Shaping a minibinder against a dinitrogenase iron-molybdenum cofactor biosynthesis domain

The landmark of this site is a tyrosine in a loop near the target's C-terminus, accompanied by a phenylalanine, a short strand and one face of a helix. The target is a dinitrogenase iron-molybdenum cofactor biosynthesis domain-containing protein from Bacteroidota, and the binder is a helical protein of 65 residues. All structures and outcomes here come from a prediction model, so real binding may differ.

Target sequence: MSKKKLAMPLENGYLAQHFGHSREFAFFEIEDNKIVKEYRQEPPPHAEGTIPRWLVQNQATDILVGGIGPKAIEILYNQGINVYVGVAVDEAVNLALDFINGDLKFGQNYCHH

Starting binder: QKLTQREKAFLNNTNFLFKFGKALGMSDEEIIAFFSQFKTAEDLFEKVESDPELLAEFRKFRAAQ

Computed backbone of the complex, before any changes:
């Protein structure tokens, strides 16, 4: 049985450029390569490490982002969560389908230092 | 030598990147530093595609997974 929970930050329904700037995350529960549930949730206020720990608490297994900081990467990596960086901007459901089909496209800037 | 779309997804998966870096003997800090030198995904792909030893190590590690 293959179960995944895909999370992504949104801005106006599209993948947000900055992991920490988003006021809304989409979550897709995926079973056997099918979306079985989609929901949205407001993340906690941005502070170092807060949003990554919240994603762990929500049992995210896979995360799509444009840019993300090294502290967030470290926290998520230590929990065994797959974080895909530099993902091209698209609508949430299109990204979820691309993820399922192994067709994710990359083209955004990574974490900016 | 060009990367396939699936190979590109693995290179942009941080969990995979850390596992690969550790297989090469790198510390967490060295892995983060390596990834941080690239501004875009395309820069990372160009680095791997232009370095035959790195590309070969990546494909070897991926096949062993």
């Amino acid at each position: 049985m293959s179960k995944k929970k895909l999370a992504m930050p949104l801005e106006n329904g599209y993948l947000a450029q900055h992991f920490g700037h988003s006021r809304e995350f989409a979550f897709f529960e995926i079973e056997d390569n099918k979306i079985v549930k989609e929901y949205r949730q407001e993340p906690p206020p941005h502070a170092e490490g807060t949003i990554p720990r919240w994603l762990v608490q929500n049992q995210a297994t896979d995360i799509l982002v444009g840019g993300i900081g090294p502290k967030a990467i470290e926290i998520l990596y230590n929990q065994g969560i797959n974080v895909y960086v530099g993902v091209a901007v698209d609508e949430a459901v299109n990204l979820a389908l691309d993820f399922i089909n192994g067709d994710l496209k990359f083209g955004q800037n990574y974490c900016h230092h | 030598q060009k990367l396939t779309q699936r190979e590109k997804a693995f290179l942009n998966n941080t969990n995979f990147l850390f596992k690969f870096g550790k297989a090469l003997g790198m510390s967490d800090e060295e892995i983060i530093a390596f990834f941080s030198q690239f501004k875009t995904a395309e820069d990372l792909f160009e680095k791997v595609e232009s370095d035959p030893e790195l590309l070969a190590e990546f494909r070897k590690f991926r096949a062993a997974q």

At the start, binder Asn12 through Asn15 run along the target strand from Asn82 to Val85. The landmark, target Tyr110, is surrounded by binder Asn12, Phe35, Phe38, Lys39, Ala41 and Leu44, while binder Phe18 rests on the target helix. Each variant is made from the running best and compared with it, beginning with this design, and every change is in the binder.

Changing Lys39 to Ile, in the loop before helix 4, ranks lower. Lys39 makes a main-chain hydrogen bond with target Tyr110, whereas Ile loses it and only grazes target Cys111. Since that bond uses no side-chain atoms, the new residue probably alters how the loop sits.

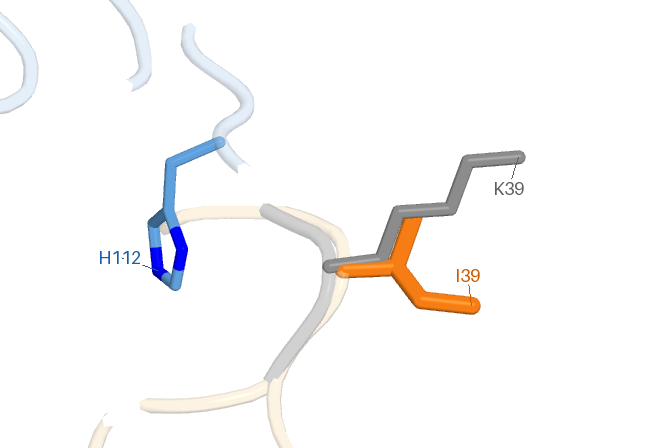
Lys39 to Ile near target His112, with the old side chain in gray, the new one in orange and the target in blue. Here and below, any dashes link polar atoms that lie close in one sampled model; a bond that most other predictions lack is treated as absent in the text.

Arg6 to Glu in helix 1, combined with Thr14 to Pro and Asn15 to Glu in helix 2, scores below the running best. Proline has neither an amide hydrogen nor a hydroxyl, and Thr14's hydrogen bonds to target Val83 disappear. Glu15 gives up target Asn82 and lands near the like charge of target Glu74. The binder shifts, letting Glu6 bond to that asparagine instead, and no single change can be blamed.

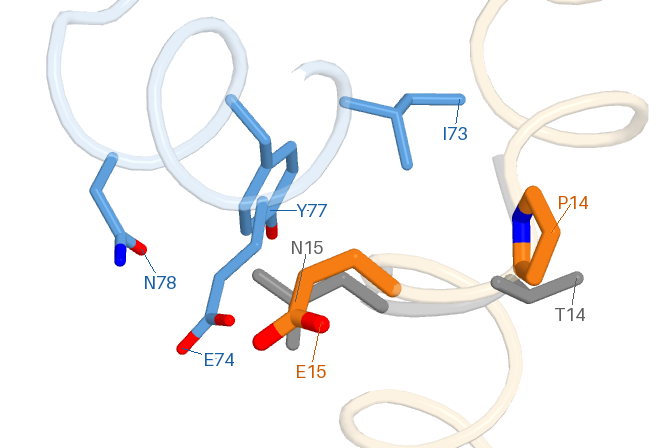
Asn15 to Glu and Thr14 to Pro, with target Ile73, Glu74 and Tyr77.

Asn12 to Asp, at the end of helix 1, ranks far lower. Asn12 pairs its backbone with target Val85, lies against target Phe106 and hydrogen bonds to target Tyr110. With Asp, the model cannot place the binder reliably. The two side chains are nearly the same shape, so this sheltered spot may need the neutral amide.

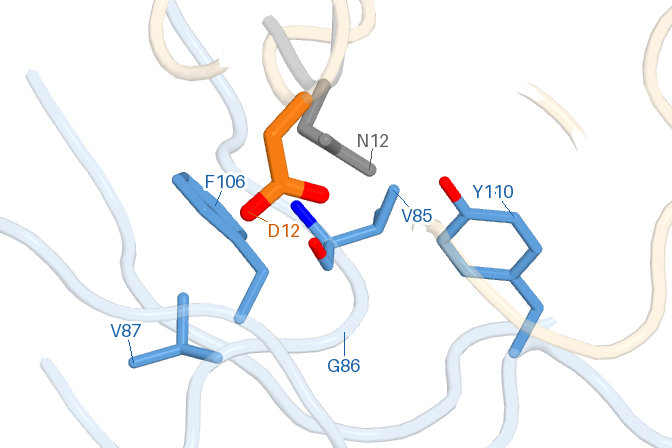
Asn12 to Asp, overlaid on the earlier pose among target Val85, Phe106 and Tyr110.

A variant with Asn12 to Tyr, Lys22 to Val and Lys39 to Leu scores far below the running best. It replaces two hydrogen-bonding partners of target Tyr110, along with a helix 2 lysine that brushes target Tyr77. No dependable arrangement emerges, and the three effects cannot be separated here.

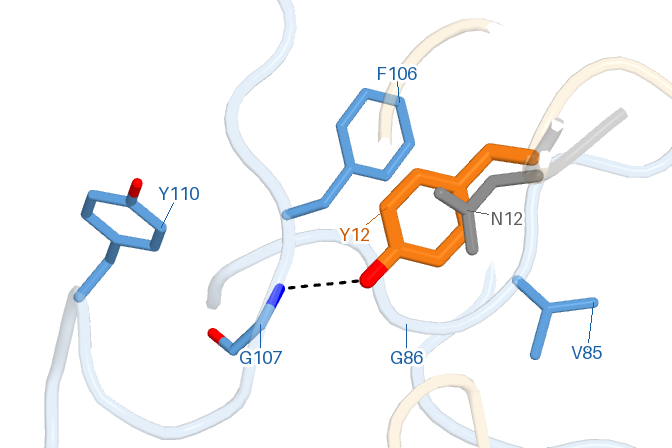
Asn12 to Tyr beside target Val85, Phe106 and Tyr110.

With Phe18 to Trp in helix 2, the design ranks lower. The phenyl ring sits against target Ile73 and Tyr77. The larger indole may not fit there, though the variant's placement is too uncertain to show this.

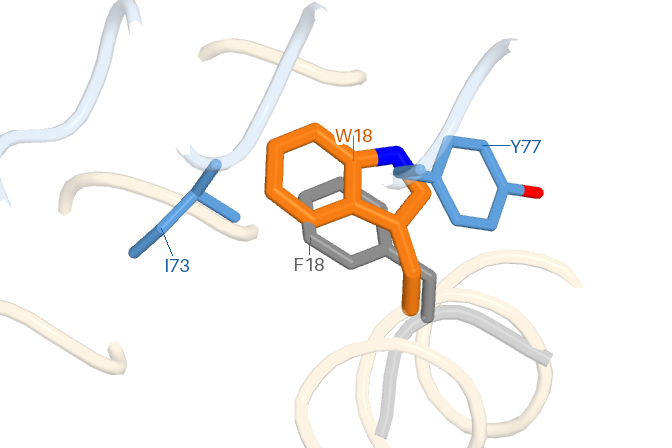
Phe18 to Trp, with target Ile73 and Tyr77.

Ala41 to Asp, in helix 4, scores far below the running best. The alanine methyl tucks against target Phe106 and Tyr110, and the Asp variant has no convincing docked position. A carboxylate between those rings would probably shed water without finding a charged partner.

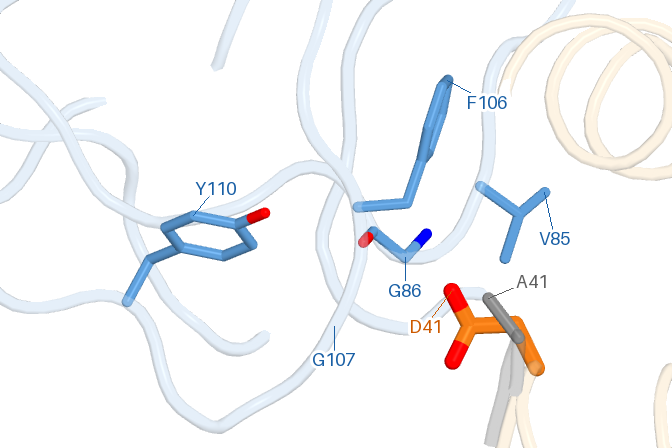
Ala41 to Asp beside target Phe106 and Tyr110.

Changing Phe18 to Tyr ranks lower. Only a hydroxyl is added to the ring facing target Ile73 and Tyr77, yet the complex becomes uncertain. Together with the Trp result, this suggests that the patch prefers a ring without extra bulk or polar atoms.

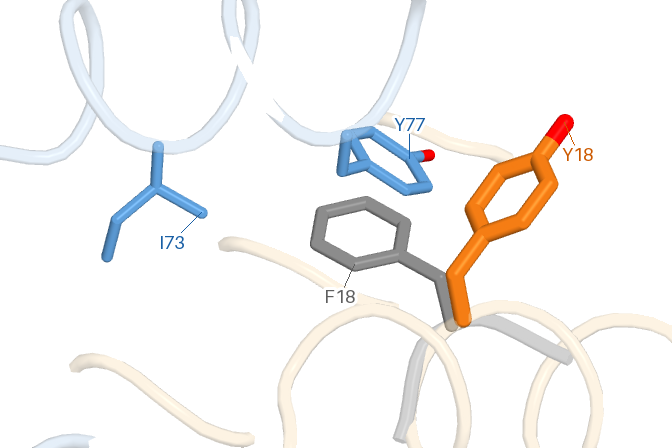
Phe18 to Tyr next to target Ile73 and Tyr77.

Asn12 to Arg puts the design far below the running best. A long, charged side chain replaces the compact amide beside target Phe106 and Tyr110, and the model finds no clear way to dock it. Charge of either sign appears unwelcome here.

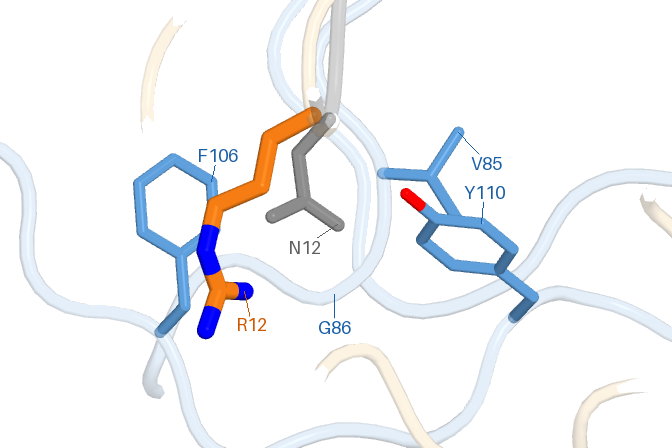
Asn12 to Arg, with target Val85, Phe106 and Tyr110.

Together, Lys8 to Asn, Phe18 to Tyr and Asp28 to Glu rank far lower. Lys8 in helix 1 only skims target Phe106, and Asp28 in helix 3 has no regular partner. The drop exceeds that of Phe18 to Tyr alone, so the other changes seem to add a cost, but without a trustworthy structure its source is unclear.

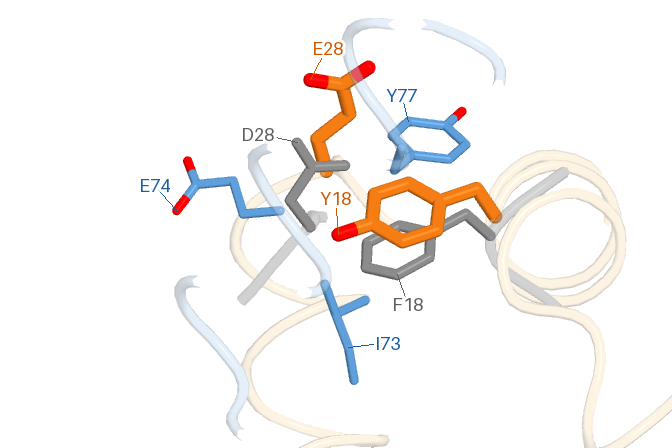
Phe18 to Tyr and Asp28 to Glu, with target Ile73, Glu74 and Tyr77.

The Ala41 to Met variant scores below the running best. Met keeps neither of alanine's contacts with target Phe106 and Tyr110, and binder Gln5 loses its hydrogen bond to the backbone of target Leu104. Being nonpolar is evidently not enough, and the position probably also needs to be small.

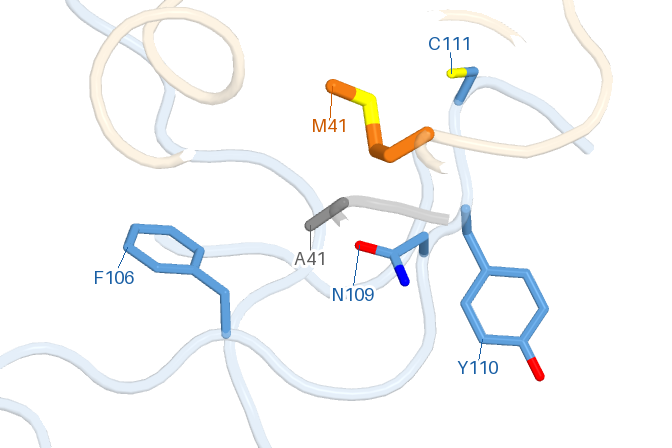
Ala41 to Met near target Phe106, Asn109 and Tyr110.

Ile32 to Val, in helix 3, ranks about level and is not kept. A glancing contact with target Pro70 disappears, as does the one between binder Phe18 and target Ile73. The extra carbon of Ile seems to matter little at this edge of the site.

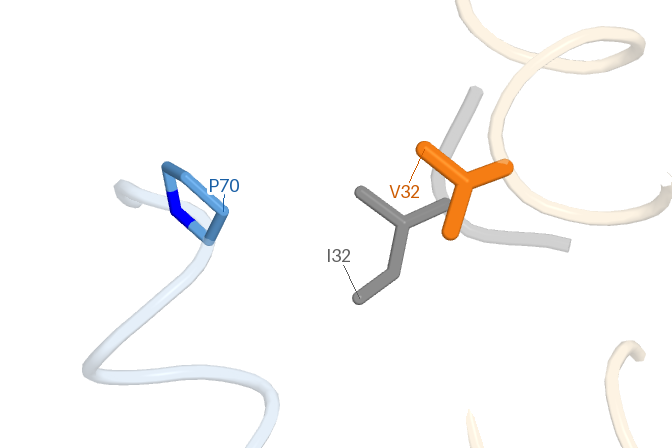
Ile32 to Val, with target Pro70.

Changing Asn12 to Phe ranks lower. The ring cannot reproduce the amide's hydrogen bond to target Tyr110, and the binder's position is again unresolved. The penalty is milder than for Asp or Arg, perhaps because aromatic surroundings tolerate a nonpolar group better than a charge.

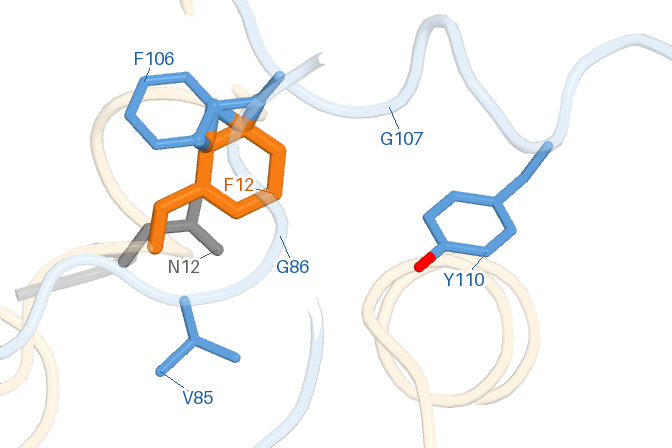
Asn12 to Phe among target Val85, Phe106 and Tyr110.

On its own, Lys39 to Leu scores far below the running best. No reliable complex remains in which to check the backbone bond to target Tyr110. With Ile also unfavorable, branched hydrophobic side chains look poorly suited to this loop, although the contacts do not explain why Leu costs more.

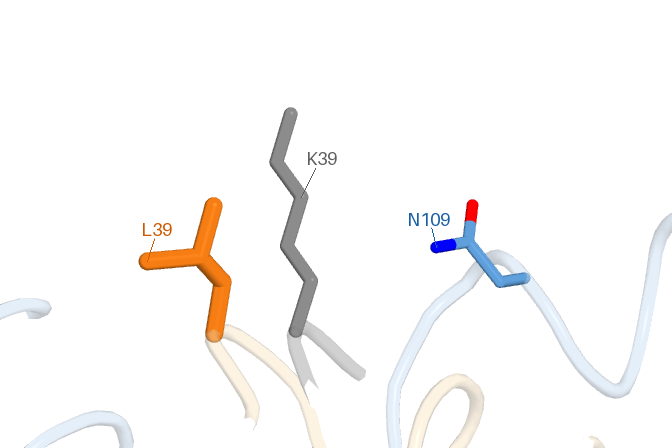
Lys39 to Leu beside target Asn109.

Lys39 to Gln scores about even, so the starting design remains the running best. Gln preserves the main-chain bond to target Tyr110, though binder Phe18 slips off target Ile73. The positive charge appears dispensable provided the side chain stays flexible and polar.

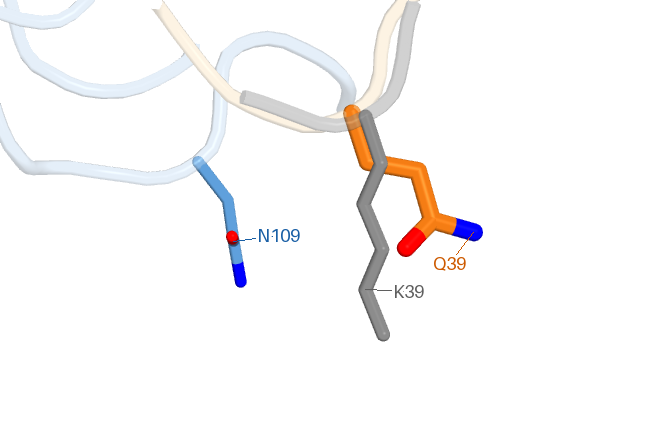
Lys39 to Gln beside target Asn109.

Phe58 to Val, in helix 5, ranks higher and becomes the running best. Neither residue has a lasting contact with the target, so the effect is presumably indirect, perhaps through the packing of the binder's own helices. Binder Arg6 gains a hydrogen bond to the backbone of target Asn101, and binder Thr14 gains one to target Asn82. Meanwhile binder Ala9 leaves target Phe106, and binder Asn12 bonds to target Val85 through its side chain in place of its backbone. These trades give no clear reason for the gain.

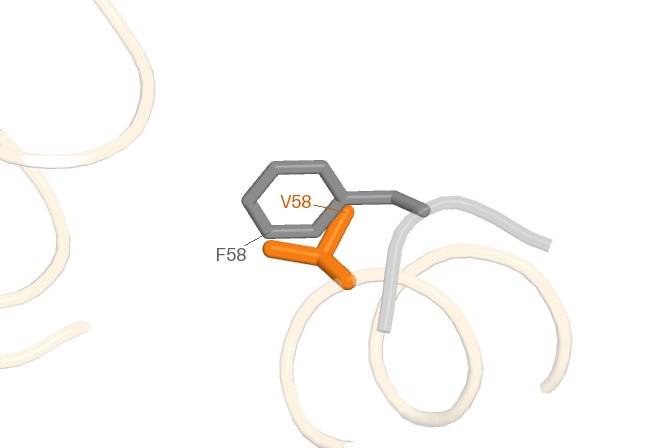
Phe58 to Val, with no target residue close enough to draw.

On that background, Arg6 to Glu scores below the running best. The hydrogen bond to target Asn101 is lost and Glu finds no partner, although binder Asn12 recovers its backbone pairing with target Val85. Glu cannot donate to a carbonyl as Arg can, and nearby target Asp103 may repel it.

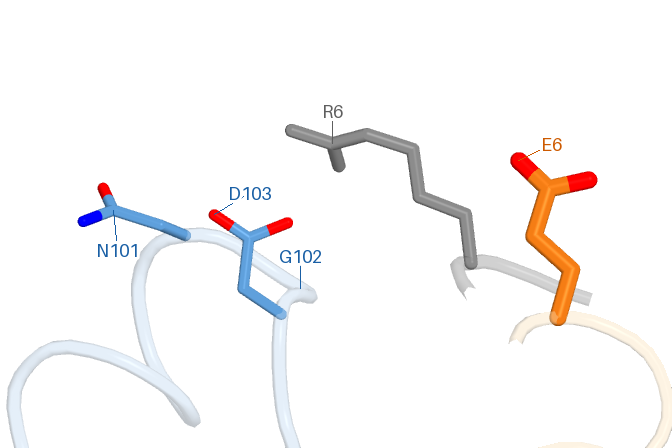
Arg6 to Glu, with target Asn101, Gly102 and Asp103.

Combining Thr14 to Gln, Ser36 to Met and Glu42 to Thr ranks far lower. Thr14 hydrogen bonds to target Asn82 and Val83, while Ser36 in helix 3 hardly reaches target Pro70 and Glu42 in helix 4 makes no consistent contact. Losing the short hydroxyl side chain at the strand is the likeliest cause, but that change is not isolated and the variant cannot be placed with confidence.

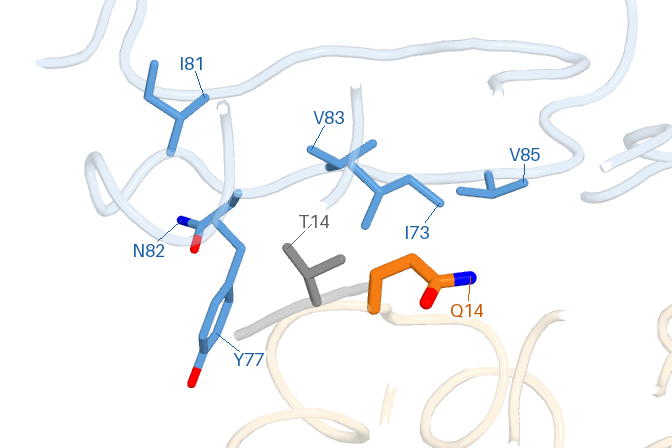
Thr14 to Gln near target Ile73, Asn82, Val83 and Val85.

Ala9 to Ile, in helix 1, scores above the running best and is carried forward with Val58. Where Ala touches only target Asp103, Ile also reaches target Tyr84, Gly102, Leu104 and Phe106. The larger hydrocarbon side chain appears to fill a hollow between the target's strand and loop. Binder Asn12 also regains its backbone pairing with target Val85, while binder Arg6 lets go of target Asn101.

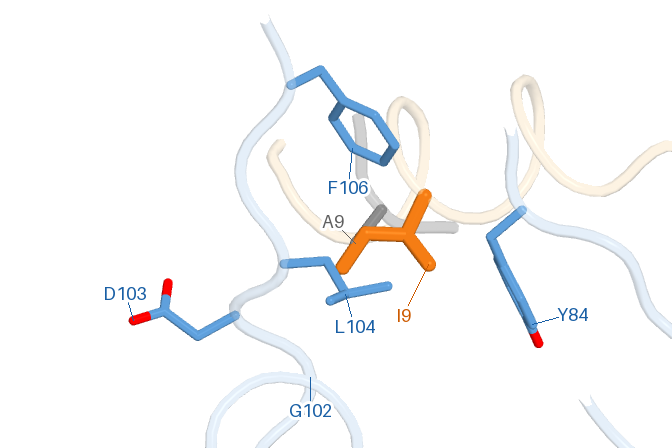
Ala9 to Ile, with target Tyr84, Gly102, Asp103, Leu104 and Phe106.

Adding Arg6 to Leu, Phe10 to Ala and Asn15 to Arg ranks higher, and all three are kept. Arg15 trades asparagine's hydrogen bond with target Asn82 for broader contact across target Tyr77, Gly80 and Asn82, plausibly because its long chain and flat charged tip suit an aromatic neighbor. In helix 1, Leu6 just brushes target Gly102, and position 10 stays off the target. Binder Thr14 also gains contact with target Val85. Arg15 makes the most visible difference, but the credit belongs to the set.

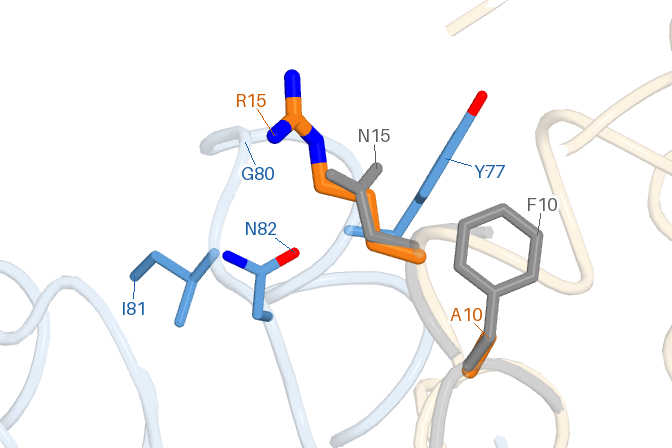
Asn15 to Arg and Phe10 to Ala, with target Tyr77, Gly80, Ile81 and Asn82.

This is the best design overall, carrying Arg6 to Leu, Ala9 to Ile, Phe10 to Ala, Asn15 to Arg and Phe58 to Val. It ranks far higher than the start, and its interface is predicted with confidence.

Final binder: QKLTQLEKIALNNTRFLFKFGKALGMSDEEIIAFFSQFKTAEDLFEKVESDPELLAEVRKFRAAQ

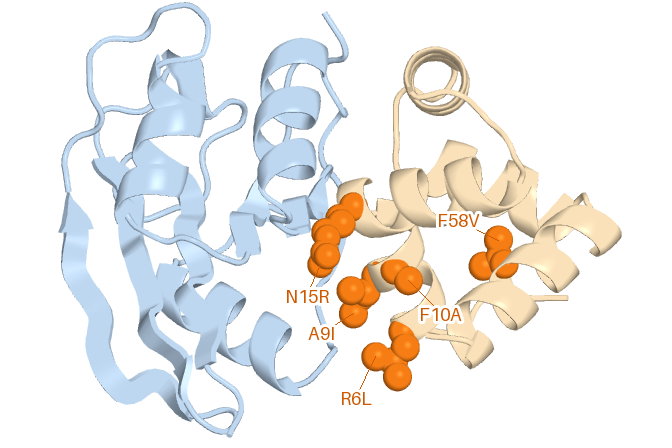
The final complex, with the target in pale blue, the binder in pale orange and side chains that differ from the start as orange spheres.

The predictions favor a binder that pairs with the target strand and encloses target Phe106 and Tyr110. On the strand, that means a compact neutral amide at binder position 12 and Thr at 14, bonded to target Val85 and Val83 respectively. Around the rings, it means a larger aliphatic residue such as Ile at binder position 9, a small Ala at 41, and a flexible polar residue such as Lys or Gln at 39. Binder Phe35 and Phe38 also line this region, though neither is varied. Against the target helix, plain Phe is preferred at binder position 18, and Arg at 15 is favored in company with Leu6 and Ala10. Away from the interface, Val is preferred to Phe at 58.

The predictions disfavor charge or bulk at binder positions 12 and 41, larger or more polar rings at 18, branched hydrophobic residues at 39, and Glu at 6. Replacing binder Thr14 also looks risky, though that evidence comes only from combined changes.